A helical minibinder against 5-carboxymethyl-2-hydroxymuconate isomerase

A surface that mixes charged loops with nonpolar side chains on a helix poses a double problem: a partner must cover the hydrocarbon while compensating polar groups for the water they lose. This site on 5-carboxymethyl-2-hydroxymuconate isomerase from Pseudorhodoplanes presented such a surface to the two helices of a 75-residue minibinder.

Target sequence, possibly one domain of the enzyme: MPHIIVEYSANLDHRIDAGKLVADLHQAVIDSGIAEVAAIRTRAERRDAFKVADGAPDNAFVHVVMRLRTGRTKEVLQRMADTLLAATDRNLQAAYAIHPVAITVEMEEISNLTVRKNTIREKERTA

Starting binder: NRARRRRLRREARRLRRQINKIQRHYDPQLRAVFNNSGLSDAQKRAQILAIAAKDRKATKDLKKQERAVRRQLAQ

The two are predicted to dock like this:
Amino acid sequence: MPHIIVEYSANLDHRIDAGKLVADLHQAVIDSGIAEVAAIRTRAERRDAFKVADGAPDNAFVHVVMRLRTGRTKEVLQRMADTLLAATDRNLQAAYAIHPVAITVEMEEISNLTVRKNTIREKERTA
Amino acid sequence: NRARRRRLRREARRLRRQINKIQRHYDPQLRAVFNNSGLSDAQKRAQILAIAAKDRKATKDLKKQERAVRRQLAQ
Repeated sequence: MPHIIVEYSANLDHRIDAGKLVADLHQAVIDSGIAEVAAIRTRAERRDAFKVADGAPDNAFVHVVMRLRTGRTKEVLQRMADTLLAATDRNLQAAYAIHPVAITVEMEEISNLTVRKNTIREKERTA
Repeated sequence: NRARRRRLRREARRLRRQINKIQRHYDPQLRAVFNNSGLSDAQKRAQILAIAAKDRKATKDLKKQERAVRRQLAQ
């Protein structure tokens, strides 16, 4: 039941394609086989109020959190984090030309105590 | 000195406005490449980097001046 959540500083609005970033991260999680496709939810949030490091106006951030249930090894989680970082990096090439960017990918294990209802048909391919 | 700091903050704002005006000129060009379904990923990357290089070149001196002003404000 993974949730992939991107937060990014508003000064990146025209330096990234947030929709493509969401799609690439989503596909990376699909390709990893870490979870069933129907369980994966990916989204991005623009942050209007931010300050990065010394506060220089061009300083930017991208923070990717993947929340998932416990039960995977550190090695599996590390590979997933590295994959998400690579996908994020590929989406930030124009931003690097203009902005210093602080990037963090965080794996967050959540309780296995969840309640769910899902009406998405699992046999459909949703790439 | 409060008067000096106010003058420096005004100058930093003026420089940032000029930088933002230039960046707004290039932003639609970047969006057009992002949205062009006729380009491969490699073609998009090449065009995006070319546009970003023009933006960087056009803002380089203004950003140098802005950094100098911000360093003085930190003193």

All structures and outcomes here were predicted by computation, and none was tested at the bench. Each mutant of the binder was made from, and compared with, the best design so far, called the baseline.

1. The first mutant had aspartate in place of Glu66, a second-helix residue lying near the like charge of target Asp58. The predicted effect on binding was a probable impairment. No reliable pose emerged, so the cost of shortening this side chain went unexplained.

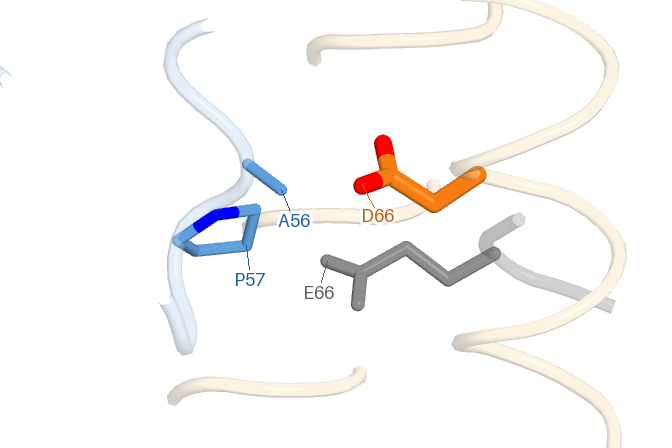
Aspartate in place of Glu66, with the old side chain gray, the new one orange, and target Ala56 and Pro57 blue. These views use one predicted model apiece and draw its polar contacts as dashes; the text counts only contacts that most of the models share.

2. Glutamine in place of Arg16 was combined with leucine in place of Ile48. The arginine had rested on target Pro57 and paired with Asp58, while the isoleucine had touched target Ala94. Against the baseline, this mutant lost on predicted affinity. It could not be placed with confidence; removal of the salt bridge was a plausible cause, but neither mutation was isolated.

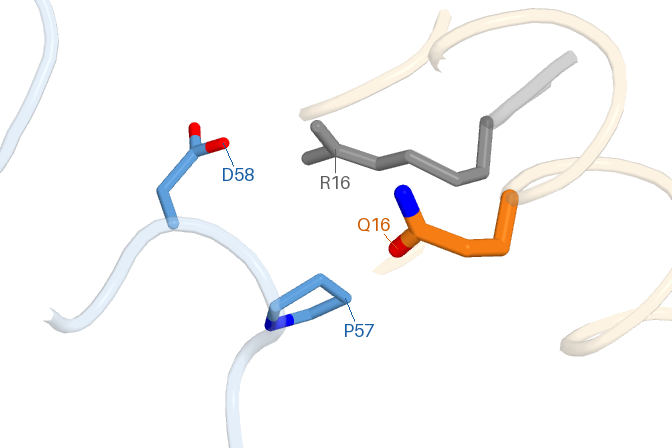
Glutamine in place of Arg16, beside target Pro57 and Asp58.

3. Isoleucine in place of Ala52 came with histidine in place of Lys63. The alanine had met target Ala94, and the lysine had bound target Asp58 and the backbone of Ile98. The pair weakened computed affinity. The binding geometry was uncertain, leaving both crowding and loss of charge as possible reasons.

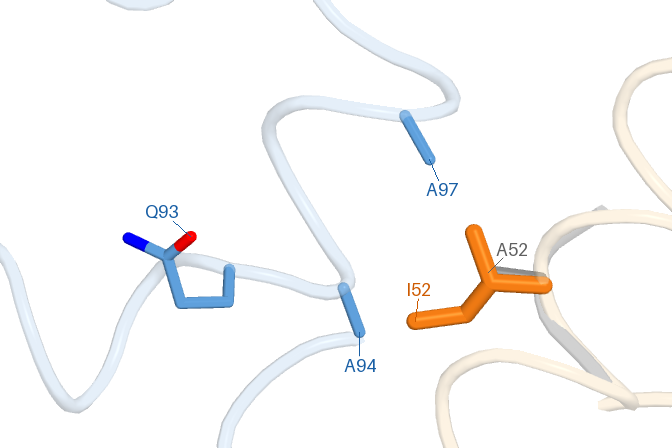
Isoleucine in place of Ala52, laid onto the baseline pose, with target Gln93, Ala94 and Ala97.

4. Phenylalanine in place of Leu30 accompanied methionine in place of Arg45. The leucine had only grazed target His14 and Arg15, and the arginine target Gln93. The prediction was a probable large improvement, and both mutations entered the baseline. Phe30 lay against target Arg15 and Ile98, Met45 settled on target Gln93, and binder Arg70 gained a hydrogen bond to the backbone of target Asp54. Fuller packing probably helped, though the credit could not be divided.

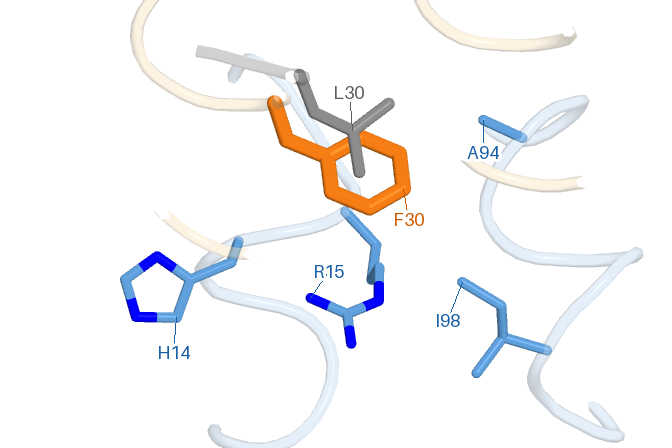
Phenylalanine in place of Leu30, among target His14, Arg15, Ala94 and Ile98.

5. Lysine in place of Arg31 was paired with aspartate in place of Phe34. The arginine had leaned on target His14, and the ring had covered target Arg15, Ile16 and Asp17. This mutant lost heavily to the baseline on modelled affinity. No dependable pose was found, but trading a broad nonpolar face for a carboxylate near target Asp17 was a likely liability.

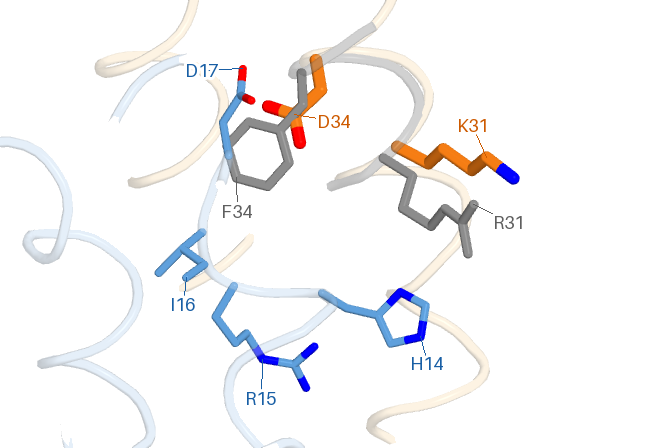
Aspartate in place of Phe34 and lysine in place of Arg31, laid onto the baseline pose, with target His14 through Asp17.

6. Glutamate in place of Gln23 came with leucine in place of Phe34. The glutamine had brushed target Arg15, Asp58 and Ile98, while the ring had spanned target Arg15 through Asp17. Together they lowered predicted affinity. Glu23 faced the like charge of target Asp58, Leu34 no longer reached Asp17, and binder Leu49, Ala52 and Lys63 lost contacts. Repulsion, reduced coverage or both may have been responsible.

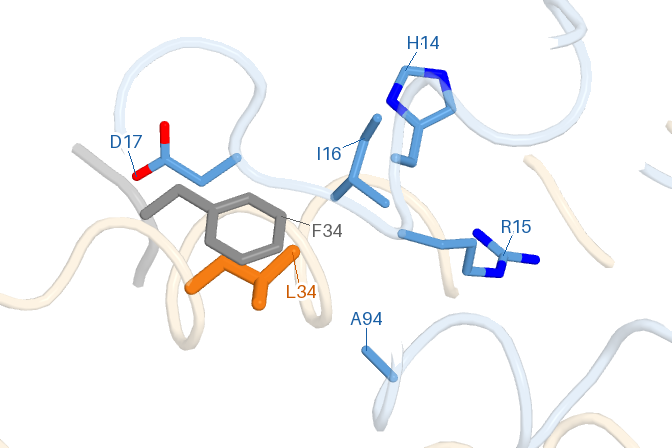
Leucine in place of Phe34, with target His14 through Asp17 and Ala94.

7. Alanine in place of Glu66 removed the carboxylate near target Asp58. The computed result was a probable severe impairment. Ala66 made no lasting target contact, binder Phe30 shifted from target Ile98 to Ala94, and binder Arg70 lost its hydrogen bond to target Asp54. The glutamate apparently contributed something that outweighed any repulsion.

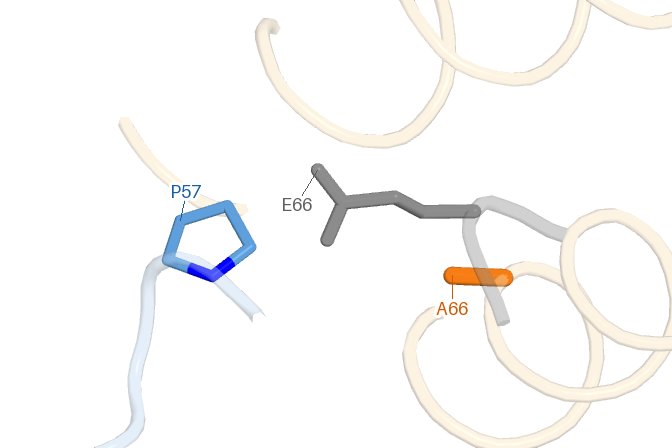
Alanine in place of Glu66, beside target Pro57.

8. Leucine in place of Ile48, which had rested on target Ala94, was now tried alone. The mutant won on predicted affinity and became the baseline. Leu48 scarcely reached Ala94, so contacts did not explain the gain; leucine's greater helix propensity may have contributed. The result also pointed to the loss of Arg16 as the second mutant's weakness, although the backgrounds differed.

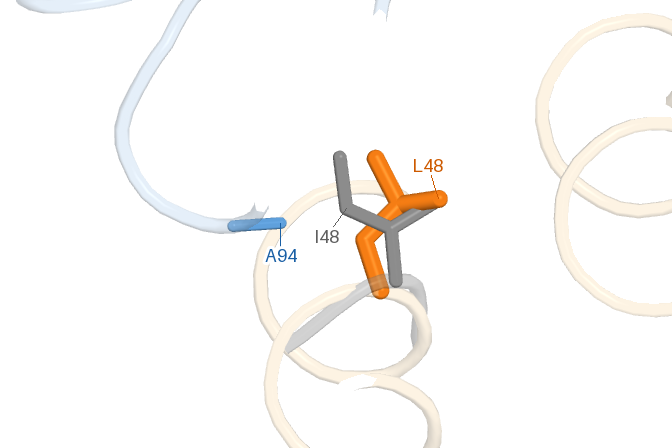
Leucine in place of Ile48, beside target Ala94.

9. Phenylalanine in place of Glu66 put a ring where the acid had touched target Pro57 and approached Asp58. It sharply weakened modelled affinity. The ring still met Pro57, but binder Arg16 lost its salt bridge, and binder Lys63 and Arg70 lost hydrogen bonds to the backbone of target Ile98 and Gly55, respectively. The damage seemed to spread through the neighbouring polar contacts.

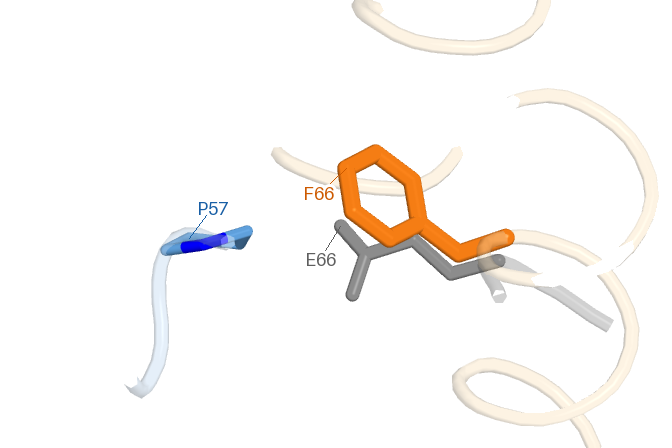
Phenylalanine in place of Glu66, beside target Pro57.

10. Leucine in place of Met45 changed the side chain lying on target Gln93. The prediction was a probable wash, and methionine stayed. Leucine made the same contact, suggesting that either nonpolar chain could serve, although binder Ala52 and Lys63 gave up contacts elsewhere.

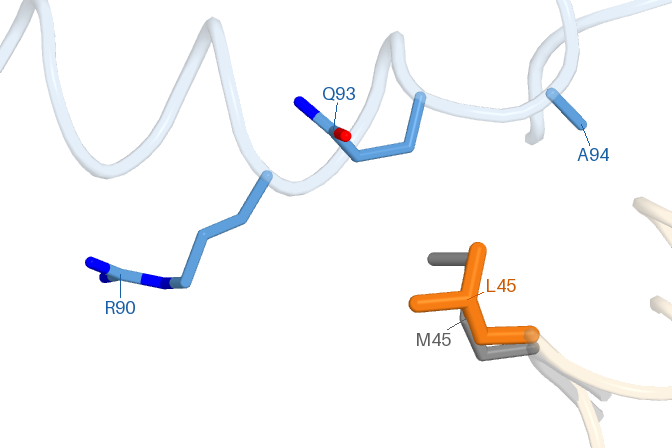
Leucine in place of Met45, with target Arg90, Gln93 and Ala94.

11. Glutamate in place of Ala58, which had no persistent target partner, joined glutamine in place of Glu66, the neighbour of target Pro57 and Asp58. This mutant fell behind the baseline on computed affinity. Glu58 remained unengaged, Gln66 only skimmed Pro57, and binder Arg70 lost its hydrogen bond to target Gly55. This fitted a need for glutamate at position 66, without excluding a cost from Glu58.

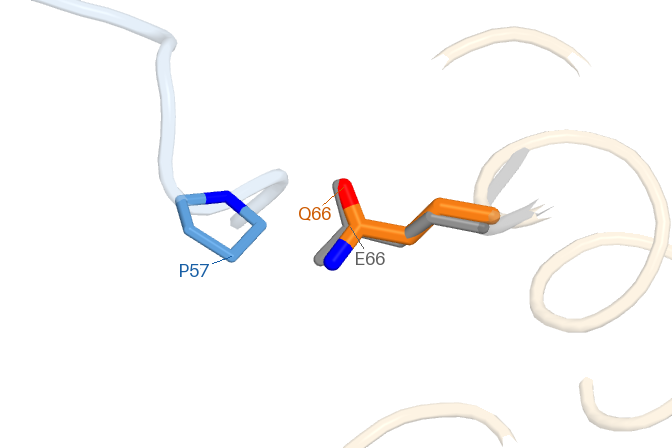
Glutamine in place of Glu66, beside target Pro57.

12. Lysine in place of Gln23 added charge where the amide had lightly touched target Arg15, Asp58 and Ile98. It left predicted affinity about as it was and was not retained. Lys23 hydrogen-bonded to the backbone of target Asp13 and, through its own backbone, to Arg15. Repulsion from that same arginine may have cancelled the benefit.

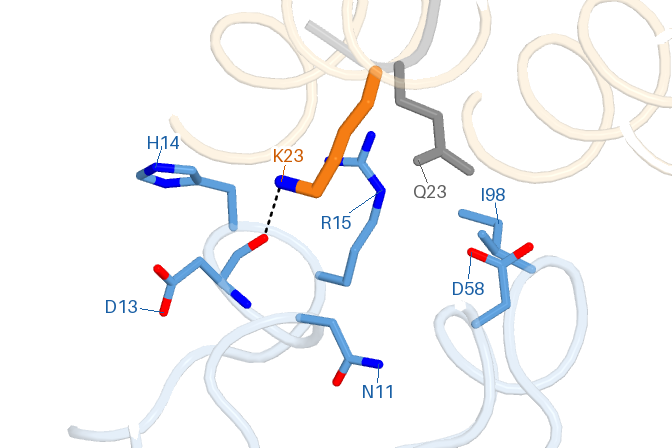
Lysine in place of Gln23, with target residues including Asp13, Arg15, Asp58 and Ile98.

13. Threonine in place of Arg16 came with leucine in place of Arg56. The former arginine had engaged target Pro57 and Asp58, the latter the backbone of target Ala97. The modelled effect was a probable large impairment. Thr16 held no steady contact, Leu56 merely brushed Ala97, and binder Glu66 and Arg70 lost contacts with the target's loop. Loosening at that loop was a plausible cause.

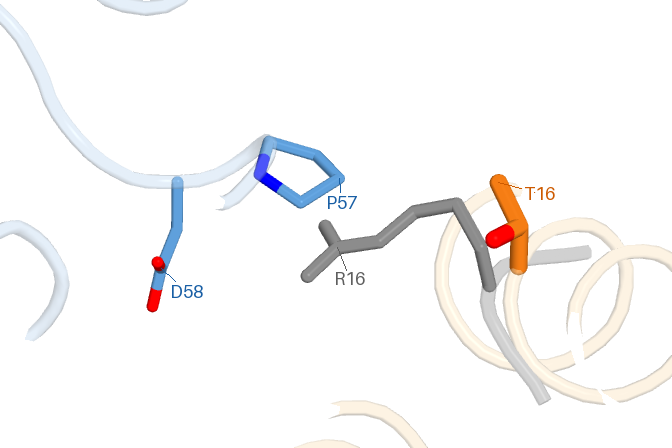
Threonine in place of Arg16, with target Pro57 and Asp58.

14. Tryptophan in place of Phe30 enlarged the ring resting on target Arg15 and Ile98. Against the baseline, the mutant lost by a wide margin on predicted affinity. Trp30 kept both partners, reached target Ala94 and hydrogen-bonded to the backbone of His14. However, binder Asp41 lost its salt bridge with target Lys20, and binder Asp27 and Ala52 lost packing, suggesting that the bulkier ring disturbed the overall fit.

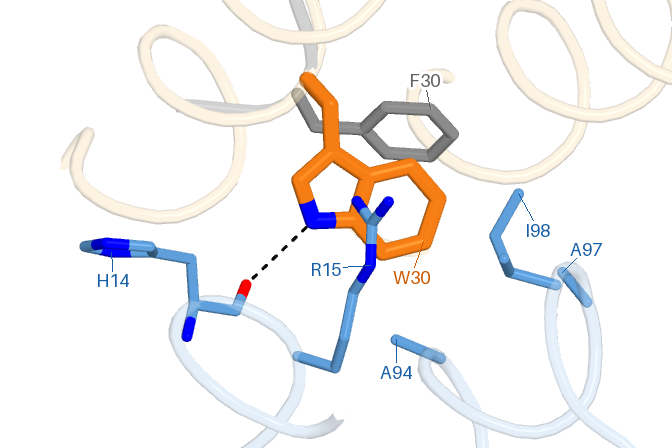
Tryptophan in place of Phe30, with the old binder laid onto the new pose, among target His14, Arg15, Ala94, Ala97 and Ile98.

15. Phenylalanine in place of Arg56 replaced a hydrogen-bond donor to the backbone of target Ala97. Computed affinity was essentially unchanged, and the baseline stood. The ring hardly touched Ala97, while binder Arg31 gained a hydrogen bond to the backbone of target Asp13. The original bond appeared either dispensable or readily compensated.

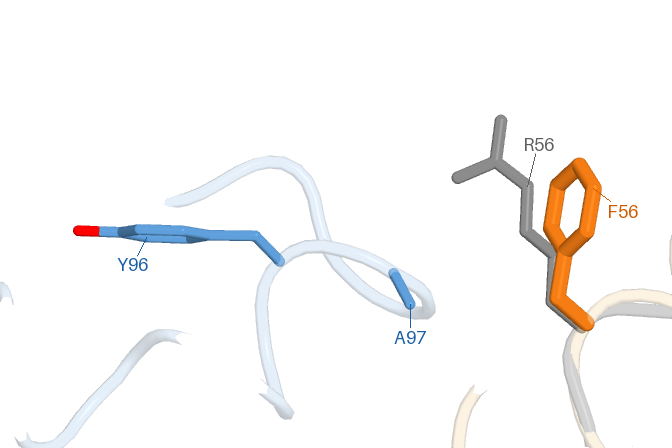
Phenylalanine in place of Arg56, beside target Tyr96 and Ala97.

16. Tyrosine in place of Arg16 was combined with glutamate in place of Arg70. Arg16 had engaged target Pro57 and Asp58; Arg70 had bound the backbone of target Asp54 and Gly55 and lain across Ala56 and Pro57. The prediction was a probable major impairment. Tyr16 kept only the proline contact, and Glu70 found no stable partner. Neither seemed able to replace a cation beside this acidic loop.

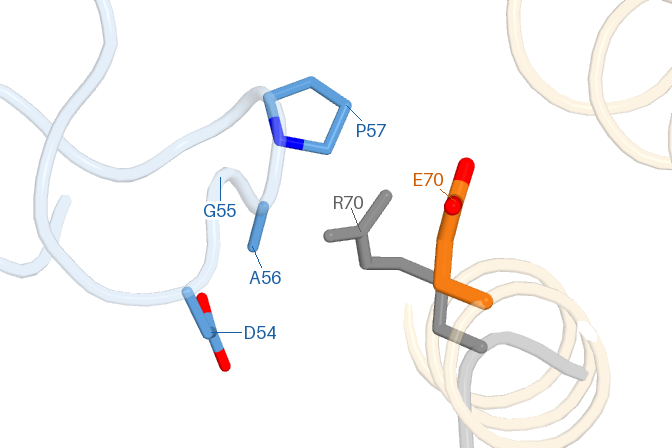
Glutamate in place of Arg70, with target Asp54 through Pro57.

17. Arginine in place of Pro28, which had made no regular target contact, accompanied valine in place of Asp55, which had paired with target Arg15 and touched Ile98. The combination reduced predicted affinity. Arg28 stayed unengaged, and Val55 kept the Ile98 contact without the salt bridge. That loss was the likelier cause, though it was not tested separately.

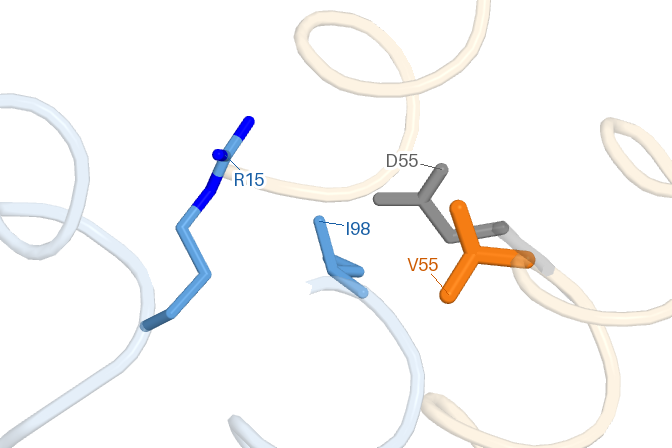
Valine in place of Asp55, with target Arg15 and Ile98.

The best design overall was the eighth mutant, carrying phenylalanine in place of Leu30, methionine in place of Arg45 and leucine in place of Ile48. Its modelled interface was confident, and its predicted binding was far better than that of the starting binder.

Final binder: NRARRRRLRREARRLRRQINKIQRHYDPQFRAVFNNSGLSDAQKMAQLLAIAAKDRKATKDLKKQERAVRRQLAQ

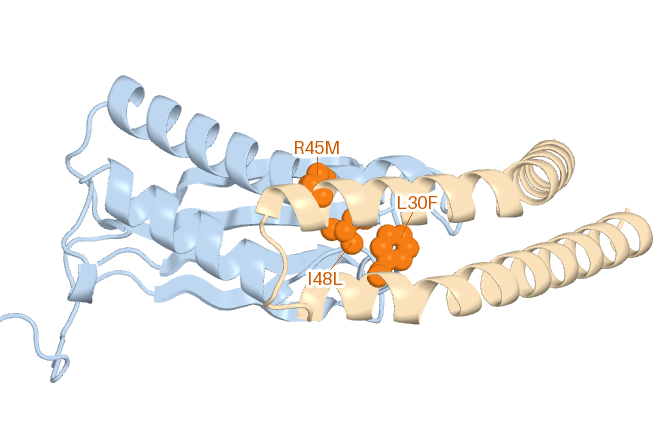
The final complex, with the target pale blue, the binder pale orange and the side chains that differ from the start as orange spheres.

The predictions favored a closely fitted nonpolar patch on the binder: phenylalanines at positions 30 and 34 over target Arg15 through Asp17 and Ile98, methionine or leucine at 45 against target Gln93, and leucine at 48. Binder Leu49 and Ala52 completed the packing on the target's helix.

They also favored complementary charges around that patch. Binder Asp27 and Asp55 paired with target Arg15, binder Asp41 paired with target Lys20, and binder Arg31 hydrogen-bonded to target His14. The long cations Arg16, Lys63 and Arg70 held the target's acidic loop from Asp54 to Asp58. Glutamate was preferred at binder position 66 despite the nearby like charge, perhaps because it oriented those cations, whereas positions 23 and 56 tolerated some change. The models disfavored replacing Glu66, enlarging Phe30 to tryptophan, and combinations that removed the Phe34 ring or stripped away salt bridges.